Biochemist: The target is a DNA-binding response regulator from an unclassified Spirochaetota bacterium, possibly just part of the protein: MQFRKKILIIDDDKKLTEIIEKYFSQYEFDVEVANDGNGIDNIIKQKKPDVILLDVMLPDRNGFDLLREIQKEHSIPIIMLTAKGDEVDKVIGLELGASDYVTKPFSVRELIARIRSVLRRSNLNAYDLKAKNELVYGTLKIIPDRRSIEIDDKELELTKTEFDLLYLLASNPNKTFTREDLLKIVSDRDYAIFDRSIDMHISHLRNKLKMQNPPYCTIKTVWGSGYRFEINEKPI

The starting design is a 75-residue minibinder: SSEFLKRFFRAGKRAHEEGILDDDKAGLLMGVYDYLKAREDSLSEEEKESIARSQAREILADDPEALEKFFKLLQ

Folding the sequences together gives this model.
């Protein structure tokens, strides 16, 4: 495999960034370093990184403010690098839309595993959204532009969380997603991370999908594993 | 390590396989199991059972027959 991914690390710790540069070159990664938060928009435009590693504590500014700025202009996944034991920073980062967080100190292998995970999720979501195509299963249309569905030409609006869960499941029919997999896509301002809301969102989706007549597709529960979108080849 | 959670998992699995729980009810009860499992060391066995039974009654409120059968499997 000859595909190399570009990493931008924004961290003022030169020893850490040198270690990352050295060891990541042994993997599929090319690393660009910024030791402060200045000029980041220009660096992103010039270097076009596939993922950003962003330290919360930068010398001249708050890393969360920079996270917000980057996300206004760019859709690149961002992993926050946080101090040990700072649950407030973890919550804030996820609420502001960070793709993941990593607590210092971390191993190079742990960081690489999280980067690979984030890139895999980003490619999945980008592919689904870039297709911008409606997903059509019998009388069910899933409409990304409006975050809604139609069943028998009746439009139903979904919450952001409901739509994101449905689109992920329906874009990957017959694949079982664990509850942990699904939790990763609900890490936004709806606070789903702090309670057991995945199963309630799936239940609400199922209730809306019951409007199909006959049912062409369903969300199945796989006890002990998670949830799966199934397509019935013939009406039942 | 939690004896109650082992029983709850087996009861839920069996109830789903036997059609006592449809996919919706099974999903909601699986969520209860995972909630309690994450707190296995901070909740007593009695607290786990009390929470699980309370949630099952709420989830299965519209199907008393399923609730009775599930509780029979759970003991």
């Amino acid at each position: 495999m000859q595909f190399r991914k570009k990493i931008l690390i924004i961290d003022d710790d030169k020893k850490l960034t040198e270690i990352i540069e050295k060891y990541f070159s042994q993997y599929e990664f090319d690393v660009e370093v910024a030791n402060d938060g200045n000029g980041i928009d220009n660096i992103i435009k010039q270097k076009k990184p596939d993922v950003i590693l962003l330290d919360v504590m930068l010398p001249d500014r708050n890393g969360f403010d920079l996270l917000r700025e980057i996300q206004k202009e760019h859709s690149i996944p961002i992993i926050m690098l946080t101090a040990k034991g700072d649950e407030v920073d973890k919550v804030i980062g996820l609420e502001l839309g960070a793709s993941d967080y990593v607590t210092k100190p971390f191993s190079v292998r742990e960081l690489i595993a999280r980067i690979r995970s984030v890139l895999r999720r980003s490619n999945l979501n980008a592919y689904d959204l870039k297709a911008k195509n409606e997903l059509v299963y019998g009388t069910l249309k899933i409409i990304p532009d409006r975050r809604s569905i139609e069943i028998d030409d009746k439009e139903l609006e979904l919450t952001k969380t409901e739509f994101d869960l449905l689109y992920l499941l329906a874009s990957n029919p017959n694949k079982t997603f664990t509850r942990e997999d699904l939790l990763k896509i609900v890490s936004d301002r709806d606070y789903a991370i702090f309670d057991r809301s995945i199963d309630m969102h799936i239940s609400h989706l199922r209730n809306k999908l019951k409007m199909q007549n006959p049912p062409y597709c369903t969300i199945k529960t796989v006890w002990g594993s998670g949830y799966r979108f199934e397509i019935n080849e013939k009406p039942i | 390590s939690s004896e109650f959670l082992k029983r709850f998992f087996r009861a839920g699995k069996r109830a789903h396989e036997e059609g006592i729980l449809d996919d919706d009810k099974a999903g909601l009860l699986m969520g209860v199991y995972d909630y309690l499992k994450a707190r296995e060391d901070s909740l007593s066995e009695e607290e786990k059972e009390s929470i699980a039974r309370s949630q099952a009654r709420e989830i299965l409120a519209d199907d008393p027959e399923a609730l009775e059968k599930f509780f029979k499997l759970l003991q």

Where does it sit?

Structural biologist: Its first two helices meet a site spanning the target's helical residues R179, D199, M200, S203 and R206, strand residues K220, T221 and Y227, and a loop bearing W223. Every position numbered above 75 here is the target's, and the rest are the binder's. All structures and outcomes are computed, not measured.

Biochemist: Would D23E make it bind any differently?

Structural biologist: Yes, more weakly, by prediction. On helix 2, D23 forms a salt bridge with K220 and hydrogen-bonds to R206 and T221. The longer glutamate keeps those bonds but stops packing against T221, which may explain the loss.

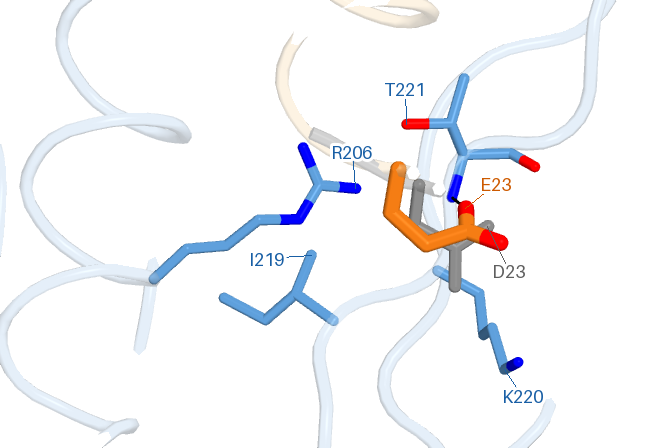
D23E near target R206, K220 and T221, with the old side chain gray, the new one orange and target residues blue. Only one of the repeated predictions is pictured each time, with dashes for its possible hydrogen bonds; the text counts only contacts that most of the models share.

Biochemist: Does D24Y+G27I do anything to binding?

Structural biologist: Yes, it greatly weakens predicted binding. D24 hydrogen-bonds to S203 and pairs with R206, while the G27 backbone bonds to Y227. The variant cannot be placed reliably. Lost charge or added bulk could be responsible.

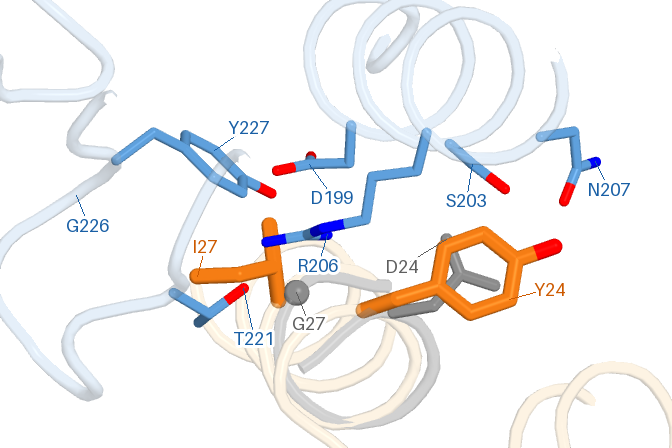
D24Y+G27I laid onto the earlier design's pose, near target S203, R206 and Y227.

Biochemist: Explain what L29R does.

Structural biologist: It severely impairs modelled binding. L29 on helix 2 rests against W223, and with arginine no dependable complex emerges. A charge probably suits this hydrophobic contact poorly.

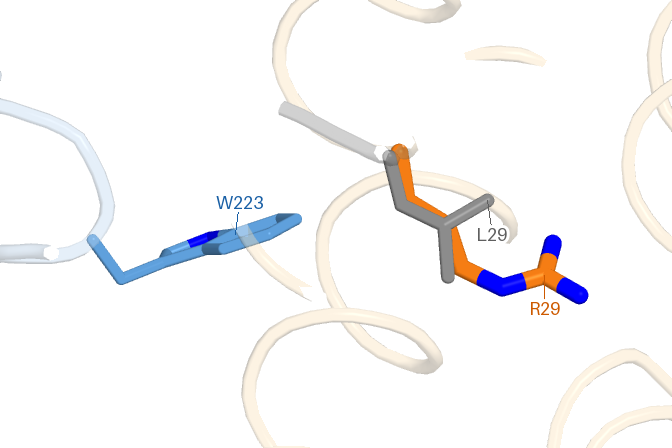
L29R beside target W223.

Biochemist: Would D23E+G27D bind differently from the baseline, still the starting design?

Structural biologist: Yes, far more weakly in the prediction, with no clear binding position. D23E alone costs less, so I suspect aspartate crowds the close approach of G27 to Y227, or repels nearby D199.

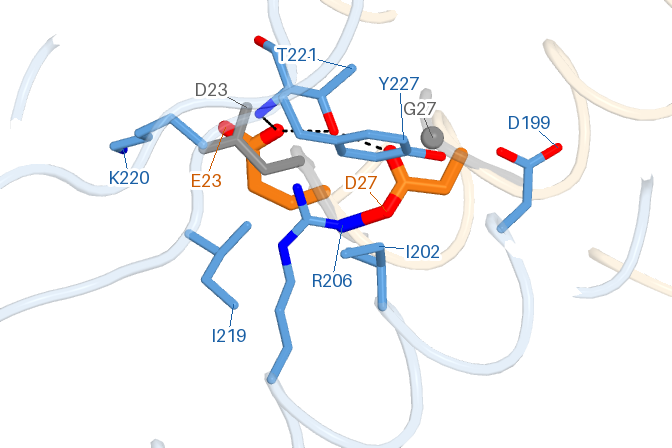
D23E+G27D near target D199, R206, K220 and Y227.

Biochemist: Does D23N change anything?

Structural biologist: Yes, it weakens computed binding. Asparagine preserves the hydrogen bonds but loses the K220 salt bridge, suggesting that the charge matters. L28 also loses contact with M200.

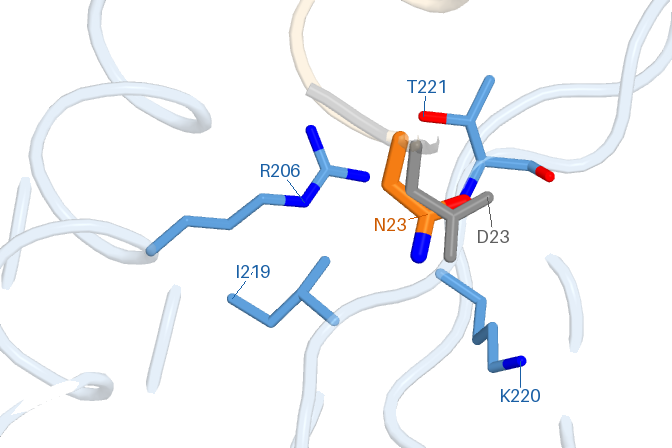
D23N near target R206, K220 and T221.

Biochemist: What does G12L do?

Structural biologist: Predicted binding falls sharply. G12 on helix 1 just grazes W223. Leucine may not fit there, though the variant's placement is too uncertain to tell.

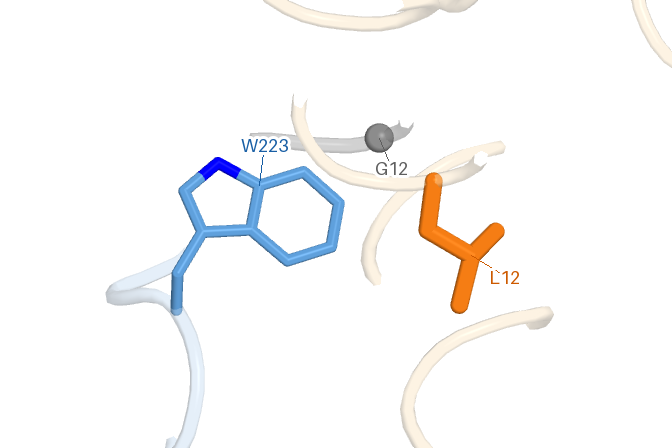
G12L beside target W223.

Biochemist: Would D23M+G31K make a difference?

Structural biologist: Yes, it is expected to bind much more weakly, and no reliable arrangement appears. Methionine cannot form the salt bridge to K220. G31 brushes R179, R196 and D199, so lysine would bring bulk and positive charge near arginines. Either substitution could be at fault.

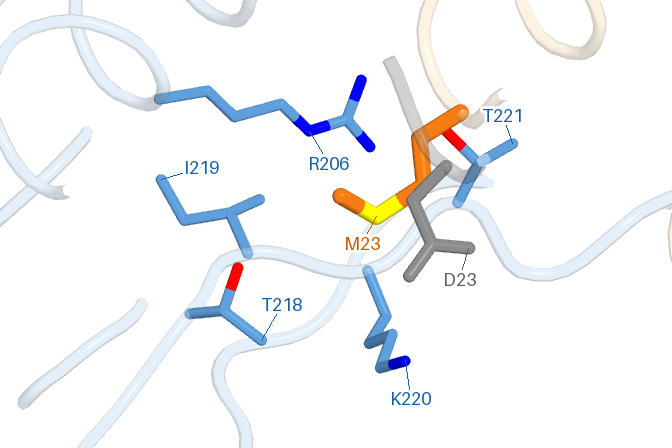
D23M near target R206, K220 and T221.

Biochemist: Does Y35M affect binding at all?

Structural biologist: Yes, it strengthens predicted binding and becomes the baseline. Y35 on helix 2 has no consistent target contact, whereas methionine lies against D195. Its flexible chain may settle where the rigid ring cannot.

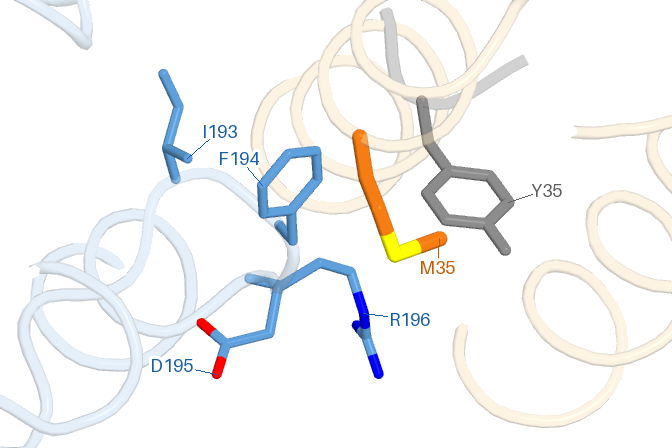
Y35M near target F194, D195 and R196.

Biochemist: Explain the effect of adding D23E+D34F.

Structural biologist: It enhances modelled binding, and both substitutions join Y35M in the baseline. Position 34 gives up its salt bridge to R179, but the new ring packs against that arginine and G224, and M30 now reaches R179 too. E23 keeps the K220 salt bridge and trades packing on T221 for a bond to its backbone. Broader packing around R179 may outweigh losing the D24–R206 salt bridge and the A26–W223 and L28–D199 contacts, though this variant alone cannot divide the credit.

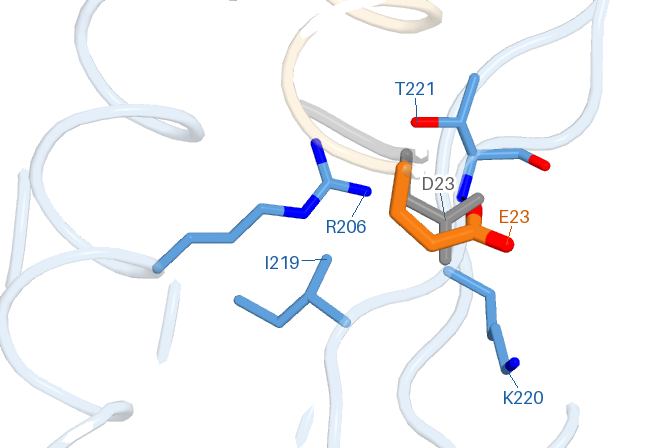
D23E near target R206, K220 and T221.

Biochemist: Would K13I bind differently from that baseline?

Structural biologist: Yes, far more weakly, as modelled. Both side chains touch W223 from helix 1, while L28 loses M200 and E23 gains a salt bridge to R206. These contacts don't explain so large a drop.

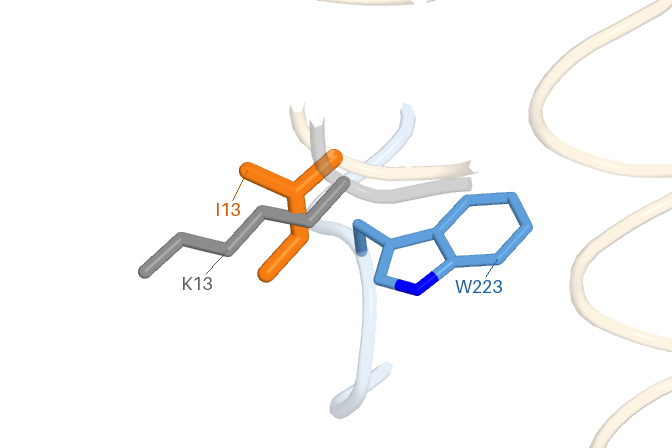
K13I beside target W223.

Biochemist: Does F9N+E23I do anything?

Structural biologist: Yes, it greatly weakens expected binding. F9 on helix 1 packs against W223 and G224, but asparagine only hydrogen-bonds to W223. I23 keeps its backbone bonds and touches R206, yet loses K220 and the side-chain bond to T221. H16 and A26 also leave T221. Losses at both positions plausibly contribute.

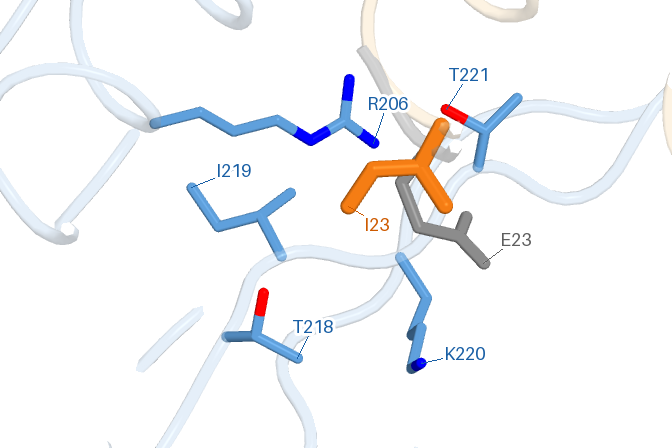
E23I near target R206, K220 and T221.

Biochemist: Describe what K13L+L28F does.

Structural biologist: It impairs predicted binding. L13 still meets W223, and F28 adds D199 to its contacts with M200 and S203. E23 gains interactions with R206 and T221, while D24 stops packing against R206. The contacts offer no clear cause, and neither substitution can be singled out.

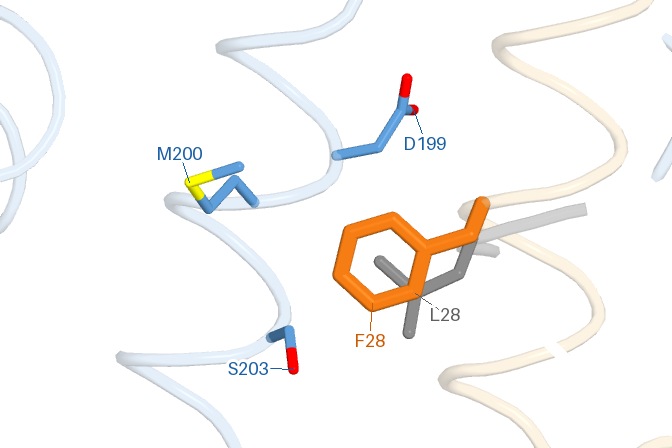
L28F near target D199, M200 and S203.

Biochemist: Would E23G+D24P alter binding?

Structural biologist: Yes, computed binding is far weaker, with no trustworthy placement. The acidic side chains facing K220, S203 and R206 disappear, and glycine and proline might also reshape this end of helix 2.

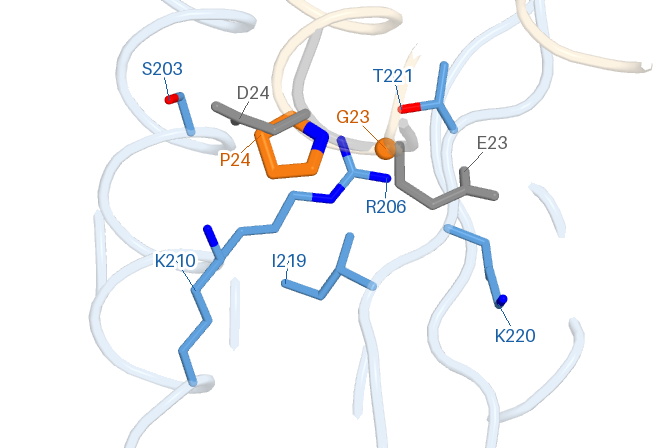
E23G+D24P near target S203, R206, K220 and T221.

Biochemist: Does L29M have any effect?

Structural biologist: Not really, it's predicted to be neutral, so L29 stays. Methionine, also hydrophobic, maintains the W223 contact. E23 gains a salt bridge to R206 without evident benefit.

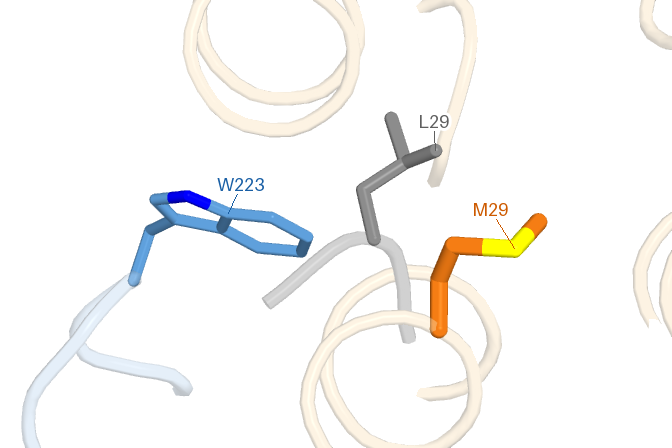
L29M beside target W223.

Biochemist: Explain what E23D does.

Structural biologist: It leaves modelled binding essentially unchanged, so E23 stays. Aspartate keeps the K220 salt bridge and regains T221 packing, D24 pairs with R206 again, and M35 touches F194. Since reversing D23E costs nothing apparent, D34F probably supplies the earlier pair's gain.

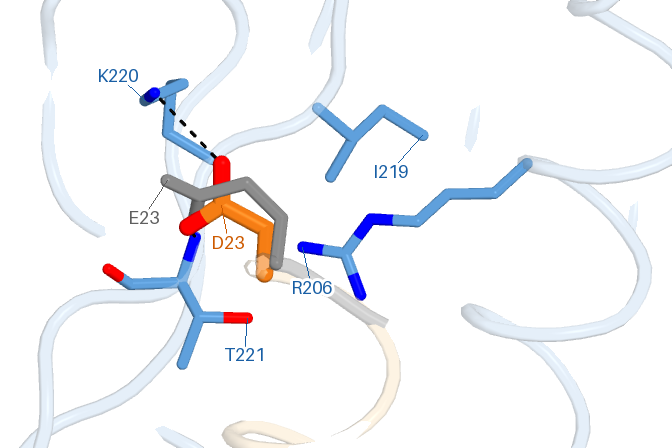
E23D near target R206, K220 and T221.

Biochemist: Would D24T+G27F bind any differently?

Structural biologist: Yes, much more weakly by prediction, and its position is unresolved. Threonine may not reproduce the contacts of D24 with S203 and R206, and phenylalanine probably lacks room where G27 approaches Y227.

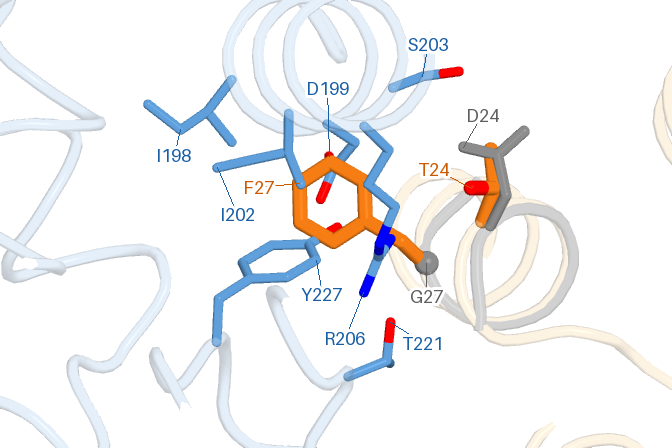
D24T+G27F laid onto the earlier design's pose, near target S203, R206 and Y227.

Biochemist: Which design comes out best overall?

Structural biologist: The one carrying D23E+D34F+Y35M, predicted to bind far better than the start, with a confidently modelled interface: SSEFLKRFFRAGKRAHEEGILDEDKAGLLMGVYFMLKAREDSLSEEEKESIARSQAREILADDPEALEKFFKLLQ

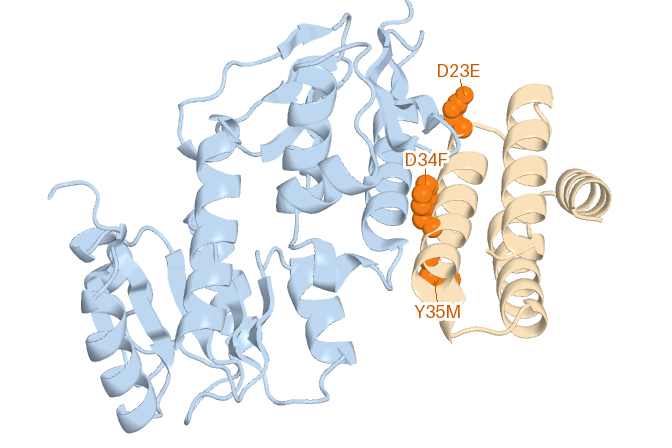
The final complex, with the target pale blue, the binder pale orange and the side chains of D23E+D34F+Y35M as orange spheres.

Biochemist: So what does this target want from a binder?

Structural biologist: The predictions favor packing around target W223 from binder F9, K13, M30 and leucine or methionine at 29. They favor an acid at 23 to pair with K220, with aspartate preferred in the starting design and either acid serving in the final one. H16 and A26 rest on T221, D24 hydrogen-bonds to S203, and L28 covers M200. Further along helix 2, they favor phenylalanine at 34 against R179 and methionine at 35, which ends up against R196, as does V32, while Q55 hydrogen-bonds to that arginine.

They disfavor an uncharged residue at 23, arginine at 29, leucine at 12 and isoleucine at 13. Keeping D24 and the glycines at 27 and 31 also looks prudent, though that evidence comes only from paired substitutions.